# Reading substitutions in a nanobody against a hydrogenase maturation protease

The target is a hydrogenase maturation protease from Pseudomonadota.

Target sequence: MLKLLIFGYGNPGRGDDALGPLLIERLAQLELAGVTCLVDMQLLIEHASDLTGFDQIIFVDADISCGEPFEFSAVHAEKDSSYTSHTLTPAALLFVYLQIYQHAAPPAFLLRIRGYHFELGDTLSARAGVNLEAAIKQIQQWHLQHV

Starting nanobody, numbered sequentially along the chain: EVQLVESGGGVVQPGGSLRLSCAASGFTISRYPMYWYRQAAGIERELIASIDRDGDIEYVKSVKGRFTISRDNSENTMYLQMNSLRAEDTGLYYCAKVVFSRIDGGKHGPALKTYWGQGTLVTVSS

Predicted complex (target, then binder):
């Protein structure tokens, strides 16, 4: 059975930044065989060890600038040359994995769900909710194609 | 056992100040995102301030500049300093711990779990 890690991240207190965590909450209720769900506020260096033992990885994040309802693409290890002071990108985390384990991480993808409002205290916008439903279906289709 | 105990609430005049405490036991407060919420009568709890594991602090617009969140890791306690209090700040104030989960394949469970204290009442009246 293919082992899939789905890692959703974002701040659930910042409106549509909750899209990653909410996707994980929804997927966890589906009890999908071979799928492990992981949620955090942000990607951290210590998460490199969480990527071990899977055949594929899907990172899930909210994005204010991507196309609607979401964009889904492959992501590859890249040395981080940009300095967002408190978070890693998926590409940077995959590079950390490569540095620690001396071999490539499992094939990884990024699901960017279109969001609109990101202030602390905002609730999920209705449009972001529609995009979330579409993203859940994408994950379910992906899982069915790889079972 | 995880426990959160809020204290420091009371009755204060508009423009006054209060300092709330959230004493934590059963876990190390700096290892988790921590939040302050408030609840006015007849309204759902609203998030007002957060501090993450790296010490990054955020506030909602209605309290920004008036409230200050902090923590004392040696006492395992989070604080909320509330200045320039207004009548609309009246409510029950809660601290909250958020725990992020790993849910292994084929299993069921919540992805996020929030632990609440009992709350401490703040009344701002003239």
């Amino acid at each position: 059975m293919l082992k899939l890690l789905i890692f959703g991240y974002g701040n659930p207190g910042r409106g549509d930044d909750a899209l990653g965590p909410l996707l994980i909450e929804r997927l966890a209720q589906l009890e999908l065989a071979g799928v492990t769900c992981l949620v955090d506020m942000q990607l951290l260096i210590e998460h490199a060890s969480d990527l071990t033992g899977f055949d594929q990885i899907i990172f899930v994040d909210a994005d204010i600038s991507c196309g609607e309802p979401f964009e889904f693409s492959a992501v590859h290890a890249e040395k981080d040359s940009s300095y967002t002071s408190h978070t890693l990108t998926p590409a940077a985390l995959l590079f950390v994995y490569l540095q620690i384990y001396q071999h490539a991480a499992p094939p990884a993808f990024l699901l960017r769900i279109r969001g609109y409002h990101f202030e602390l205290g905002d609730t999920l916008s209705a449009r972001a909710g529609v995009n979330l439903e579409a993203a859940i279906k994408q994950i379910q289709q992906w899982h069915l194609q790889h079972v | 056992e995880v426990q959160l105990v809020e204290s420091g609430g009371g009755v204060v005049q508009p423009g006054g100040s209060l300092r709330l405490s959230c004493a934590a036991s059963g876990f190390t407060i700096s290892r988790y995102p921590m939040y302050w919420y408030r609840q006015a009568a007849g309204i759902e709890r609203e998030l007002i301030a957060s501090i993450d594991r790296d010490g990054d602090i955020e506030y909602v617009k209605s309290v920004k500049g008036r409230f200050t969140i902090s923590r004392d890791n040696s006492e395992n306690t989070m604080y909320l300093q509330m200045n320039s209090l207004r009548a609309e700040d009246t409510g029950l104030y809660y601290c909250a711990k958020v725990v992020f989960s790993r849910i292994d394949g084929g299993k069921h469970g919540p992805a996020l779990k929030t632990y609440w204290g009992q709350g401490t009442l703040v009344t701002v009246s003239s």

Nothing here was measured experimentally; both the structures and the effects on binding are computational predictions.

## H108G

Does H108G, in the binder's CDR3 loop, enhance affinity, reduce it or leave it alone? It enhances predicted affinity, and this design becomes the current lead.

The histidine rests against target Q29 and E31 and hydrogen-bonds to E31, whereas glycine only grazes target A28 and E31. Lost contacts do not explain a gain, though the histidine may cost more to accommodate than its hydrogen bond repays.

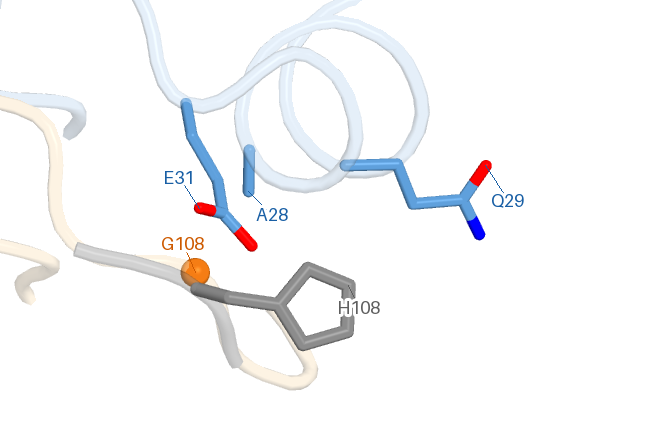
H108G beside target A28, Q29 and E31, with the old side chain in gray, the new in orange and target residues in blue. Here and below, any dashes link polar atoms that lie close in one sampled model; the text counts only contacts that most of the models share.

## R102H

With R102H in CDR3, would the binder hold the target more firmly? No, it is predicted to hold far less firmly, so R102 stays.

The arginine lies along target T36 and L38 and forms a salt bridge with target D50. Histidine is shorter and mostly uncharged, so it probably cannot do the same job. This design cannot be placed reliably on the target, leaving its contacts unknown.

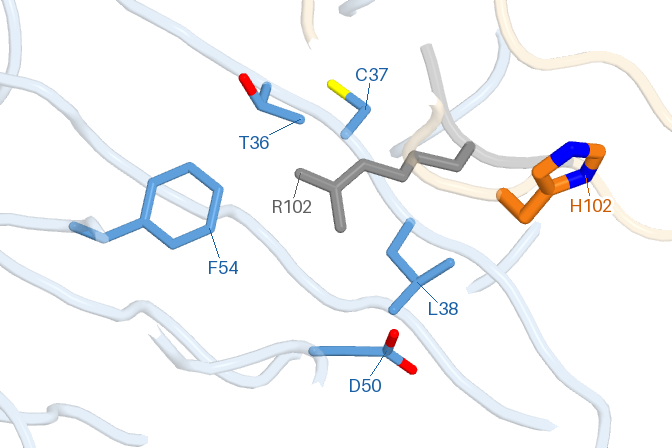
R102H with target T36, L38, D50 and F54.

## D56H and S101G

Is binding impaired by D56H in CDR2 together with S101G in CDR3? Not at all; predicted binding improves, and both substitutions enter the current lead.

Binder D56 brushes target H86, while H56 has no lasting contact. At binder position 101, serine and glycine both make a backbone hydrogen bond with target V39. Glycine may let the loop settle more easily against that strand, but neither substitution can be credited alone.

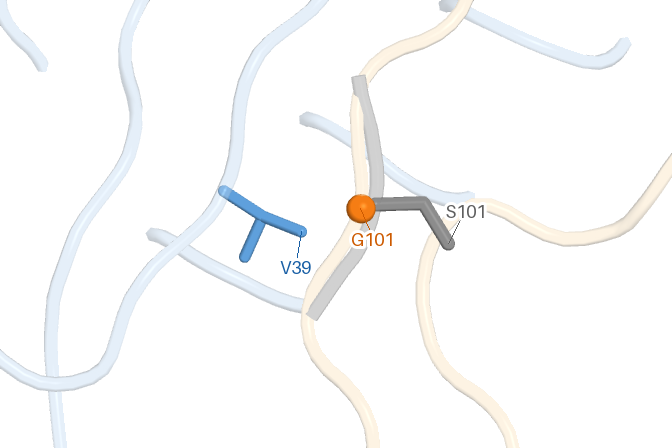
S101G next to target V39.

## P33L

Is the design with P33L in CDR1 a stronger binder? Yes, it is predicted to be stronger, and it takes over as the current lead.

Both proline and leucine sit against target M41, but leucine's longer, more flexible hydrocarbon may fit the methionine better. Elsewhere, binder D52 now meets M41, binder Y35 gains a hydrogen bond to the backbone of target G13, and binder L112 settles against target E25.

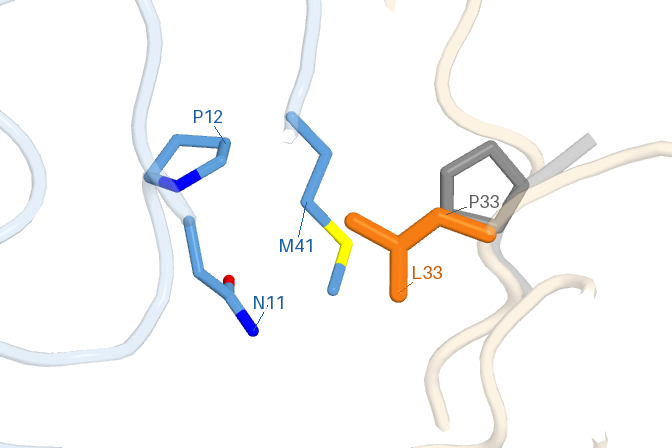
P33L with target N11, P12 and M41.

## R53Q and F100S

Which way does affinity move with R53Q in CDR2 and F100S in CDR3? Sharply downward in the prediction, and neither is kept.

At binder position 53, a salt bridge to target D40 becomes a hydrogen bond. The F100 ring spans target P12, V39, D40 and M41, while serine reaches only D40. Binder R102 also loses target L38 and D50. Uncovering a largely nonpolar patch is a likely cost, though the two substitutions are not separated here.

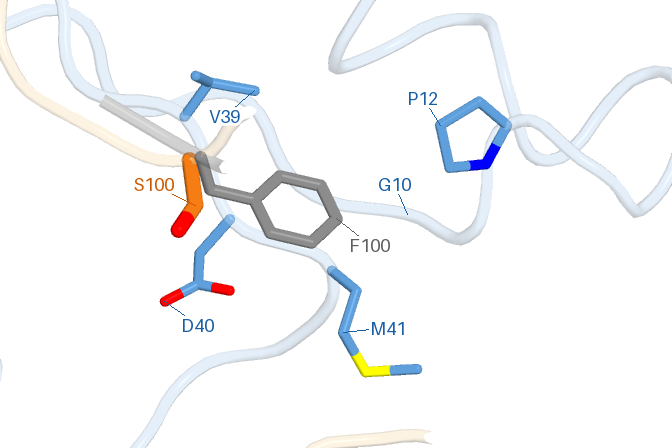
F100S among target P12, V39, D40 and M41.

## G106F and G108R

If we swap G106F and G108R into CDR3, does the binder hold on any differently? Yes, its modelled hold weakens, and both glycines stay.

R108 gains a salt bridge with target E31, but F106 loses the glycine's backbone hydrogen bond with target L32 and finds no stable partner. Glycine allows backbone angles that other residues resist, so this turn may need it, although either substitution could be responsible.

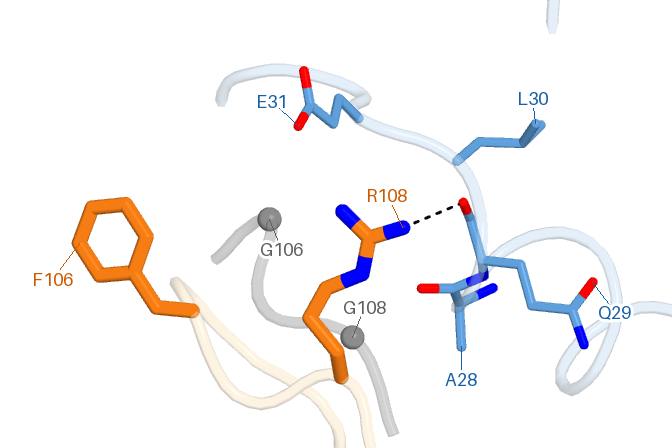
G106F and G108R near target A28, Q29 and E31, with the old binder laid onto the new pose.

## G101V

Would you class G101V in CDR3 as affinity-enhancing, affinity-reducing or neutral? The prediction is affinity-reducing, so the current lead keeps G101.

The glycine's backbone hydrogen bond with target V39 disappears, and valine only skims target C37 and V39. Since serine also makes that bond, a small side chain seems to fit, while valine's branching close to the backbone probably holds the strands apart.

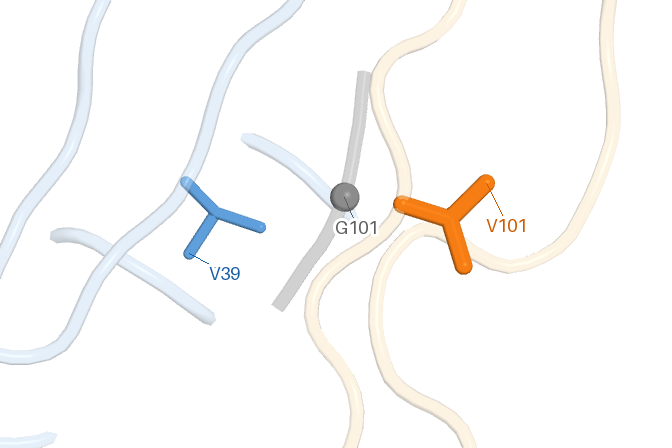
G101V beside target V39.

## Y59G

Would Y59G in CDR2 give the binder a firmer grip? No, the predicted grip is about as firm as before, and the current lead stands.

Tyrosine and glycine alike make only glancing contact with target L120, suggesting that the ring contributes little to the interface. Binder E58 stops packing against target R14, with no evident penalty.

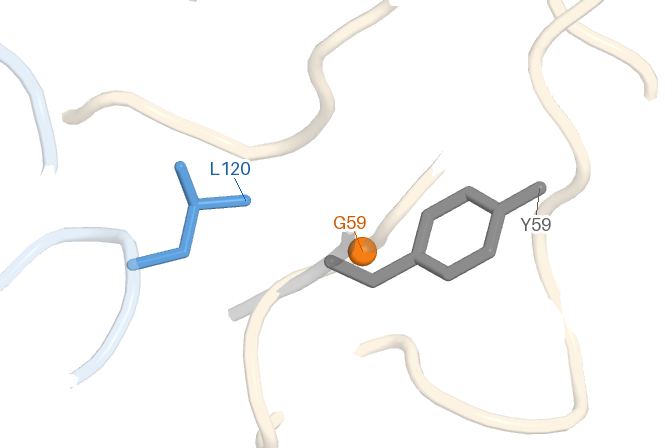
Y59G near target L120.

## K107G

Does K107G in CDR3 impair binding? No, computed binding is preserved, but the substitution is not carried forward.

Either residue lies at the fringe of target A28 and E31. The lysine forms no salt bridge with that glutamate, which may be why its charge is dispensable. Binder I103 also slips off target A28 without apparent cost.

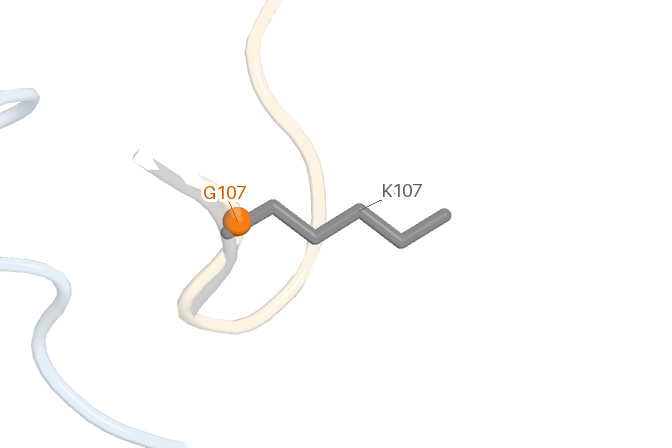
K107G, with no target residue close enough to be drawn.

## L112Y

Does L112Y in CDR3 make a stronger binder? No, it makes a weaker one in the prediction, and L112 remains.

Leucine fits against target P12 and E25. Tyrosine keeps P12 but trades E25 for target P21, while binder A111 picks up target I24. The long, flat ring probably suits this space between a target loop and helix less well than a compact aliphatic group.

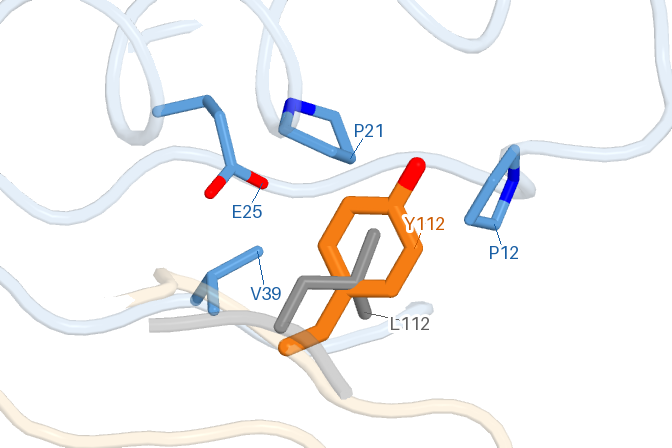
L112Y with target P12, P21, E25 and V39.

## D54P

In which direction does D54P in CDR2 move affinity? Predicted affinity moves downward, so the design is set aside.

The aspartate leans on target H86, while proline lightly touches target Q42 and L44. Farther away, CDR3 gains contacts with target T36 and C37 but loses its salt bridge to target D50 and its backbone bond to target L32. Proline's rigid backbone may reshape CDR2 and shift how the binder sits.

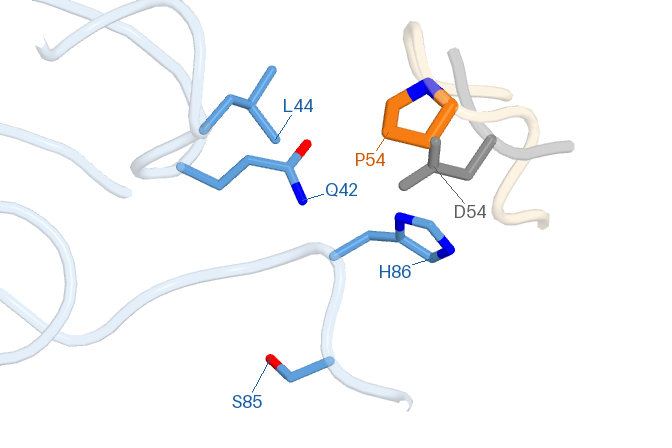
D54P near target Q42, L44 and H86.

## G105M

If G105M goes into CDR3, does the hold on the target change? Not really; it is modelled as about the same, and G105 stays.

Methionine preserves the backbone hydrogen bonds to target V35 and T36 and adds packing against target K3, G34 and F54, while binder I103 loses target A28. The backbone seems to matter most here, and the extra packing may only offset the cost of pinning down a flexible side chain.

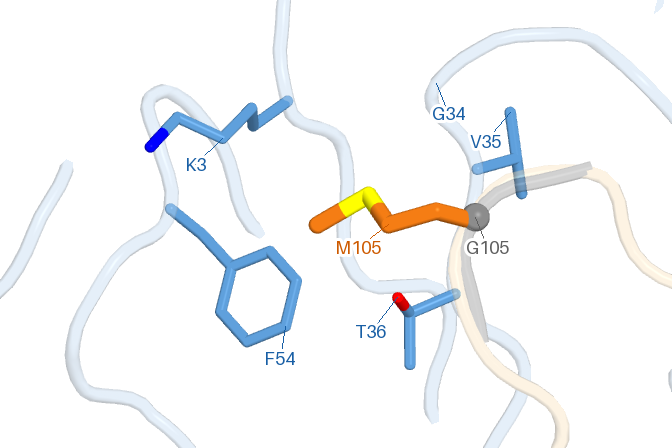
G105M with target K3, G34, V35, T36 and F54.

## G105Y and L112S

Is the CDR3 pair G105Y and L112S enhancing, reducing or neutral for affinity? It reduces computed affinity, and neither substitution is adopted.

Y105 lies against target A33 and G34 and keeps the backbone bond to target V35, but the loop's bonds to target T36 and L32 go. S112 hydrogen-bonds to target E25 while giving up leucine's packing there and on target P12. Exposed polar bonds may be a poor trade for nonpolar contact, though the tyrosine could share the blame.

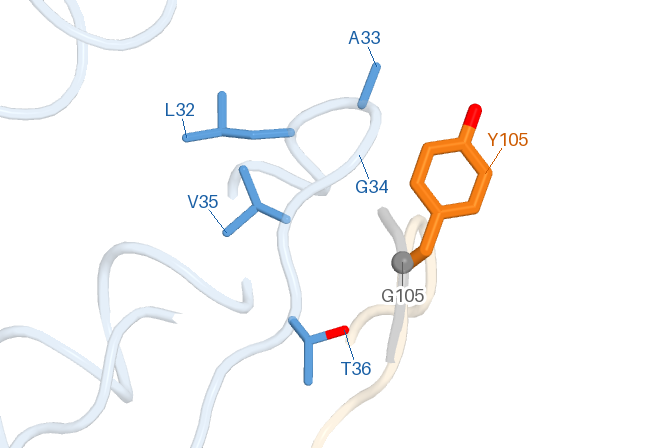
G105Y beside target A33, G34, V35 and T36.

## R53Y

Had the binder carried R53Y in CDR2, would it hold on more firmly? No, it is expected to hold about as firmly, and the current lead retains R53.

Tyrosine replaces the salt bridge to target D40 with a hydrogen bond and rests against target M41 and Q42. CDR3 contacts also shift, with binder R102 losing its salt bridge to target D50. A positive charge at position 53 appears optional, perhaps because ring packing can compensate.

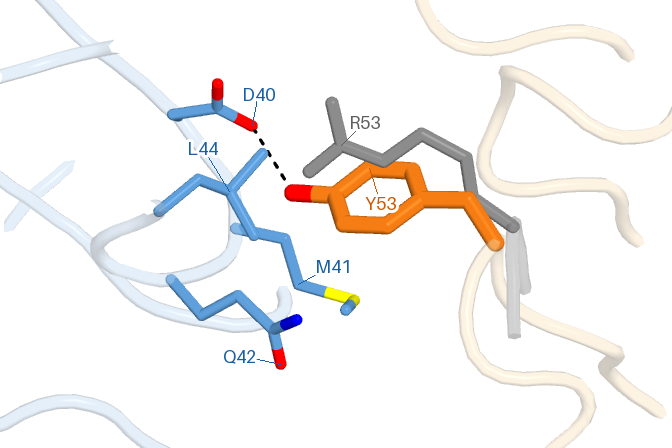
R53Y with target D40, M41 and Q42.

## G108V

Is binding harmed by G108V in CDR3? No, it is predicted to be preserved, though the current lead keeps its glycine.

Valine reaches target Q29 and E31, where glycine makes little contact. Binder G109 gains a backbone hydrogen bond to Q29 and binder A111 meets target I24 and E25, while binder E58 loses packing against target R14. A modest side chain seems tolerable here, but the added contacts bring no net benefit.

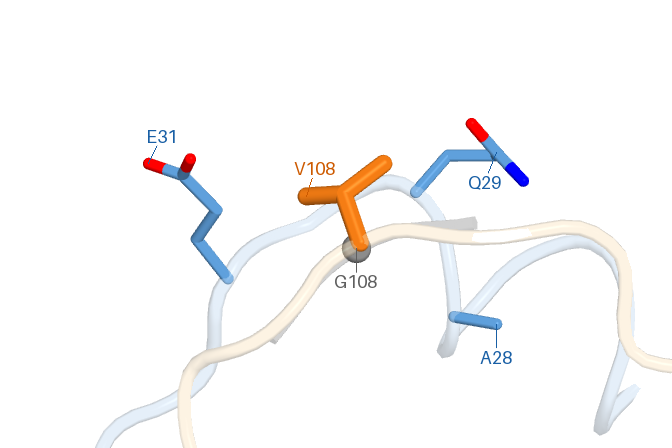
G108V beside target A28, Q29 and E31.

## Y35S and G105Y

Is a design combining Y35S in CDR1 with G105Y in CDR3 a stronger binder? No, it is modelled as weaker, and both are dropped.

Binder Y35 hydrogen-bonds to target N11 and the backbone of target G13, which serine appears too short to reach. Y105 rests on target L32 and A33, keeping the backbone bond to target V35 but not the one to T36. Losing the reach of Y35 is a plausible cause, but G105Y is never tested alone.

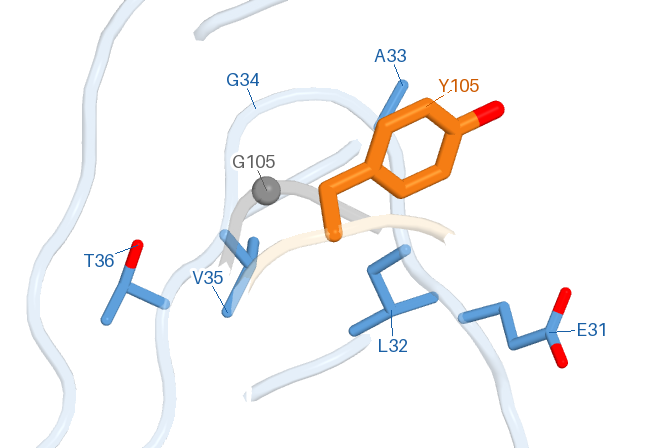
G105Y with target L32, A33, V35 and T36.

## G108W

Where does affinity go with G108W in CDR3? It goes down in the prediction, so G108 is retained.

Unlike glycine, tryptophan presses against target A28, E31, V35 and C37. Meanwhile binder G105 and G106 lose their backbone hydrogen bonds with target V35 and L32. The large ring seems to make room for itself by prying the neighboring turn away.

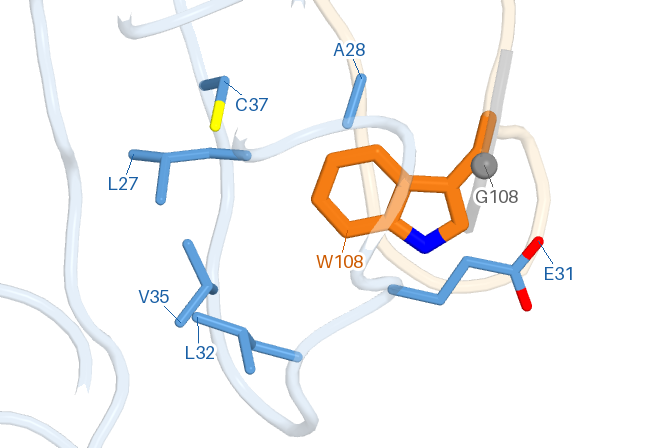
G108W among target A28, E31, L32, V35 and C37.

## E58W

If we swap in E58W in CDR2, does the binder hold the target any differently? Yes, it is predicted to lose some hold, and E58 stays.

Both side chains lie against target R14 and L120, but only glutamate forms a salt bridge with the arginine. Losing that charge pairing probably matters, although CDR3 contacts also rearrange, including lost bonds to target D50 and L32.

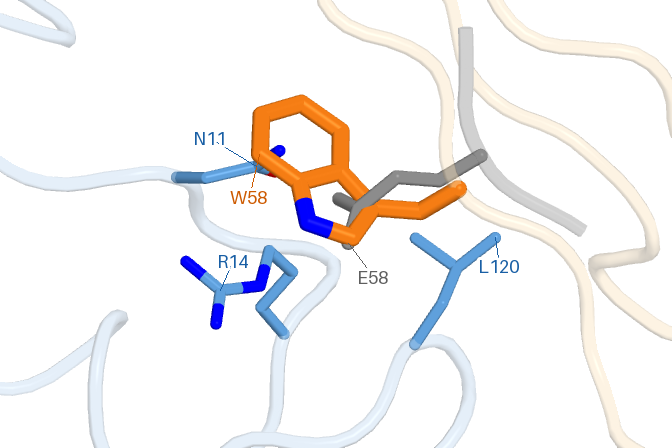
E58W with target N11, R14 and L120.

## What this target wants from a binder

The best design of the series carries P33L, D56H, S101G and H108G. It is predicted to bind far better than the start, with a confidently modelled interface.

Its sequence: EVQLVESGGGVVQPGGSLRLSCAASGFTISRYLMYWYRQAAGIERELIASIDRDGHIEYVKSVKGRFTISRDNSENTMYLQMNSLRAEDTGLYYCAKVVFGRIDGGKGGPALKTYWGQGTLVTVSS

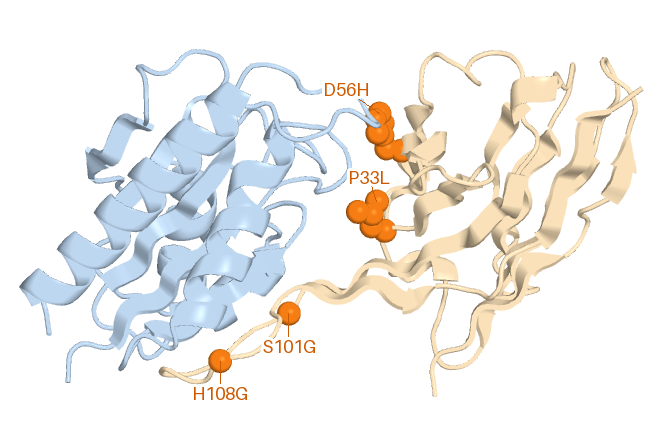
The whole final complex, with the target in pale blue, the binder in pale orange and side chains that differ from the start as orange spheres.

The predictions favor a CDR3 whose backbone pairs with the target, with binder G101, I103, G105 and G106 bonding to target V39, C37, V35 and L32 respectively. Glycine suits binder positions 101, 106 and 108, although valine is tolerated at 108, as is methionine at 105.

Around this pairing, they favor nonpolar side chains that fit: binder L33 on target M41, binder F100 across target P12, V39 and M41, and binder L112 between target P12 and E25. The preferred polar groups are binder Y35 reaching target N11 and G13, binder E58 facing target R14, and binder R102 stretching over target T36 and L38 toward D50. Binder position 53 can meet target D40 with arginine or tyrosine, while the side chains at 59 and 107 appear to add little.

The predictions argue against histidine at binder position 102, valine at 101, proline at 54 and large aromatic rings at 58, 108 or 112. Less certainly, because they come in pairs, they also disfavor serine at 35, 100 or 112 and phenylalanine at 106. Throughout, new side-chain contacts tend not to improve predicted binding when they come at the expense of the backbone pairing.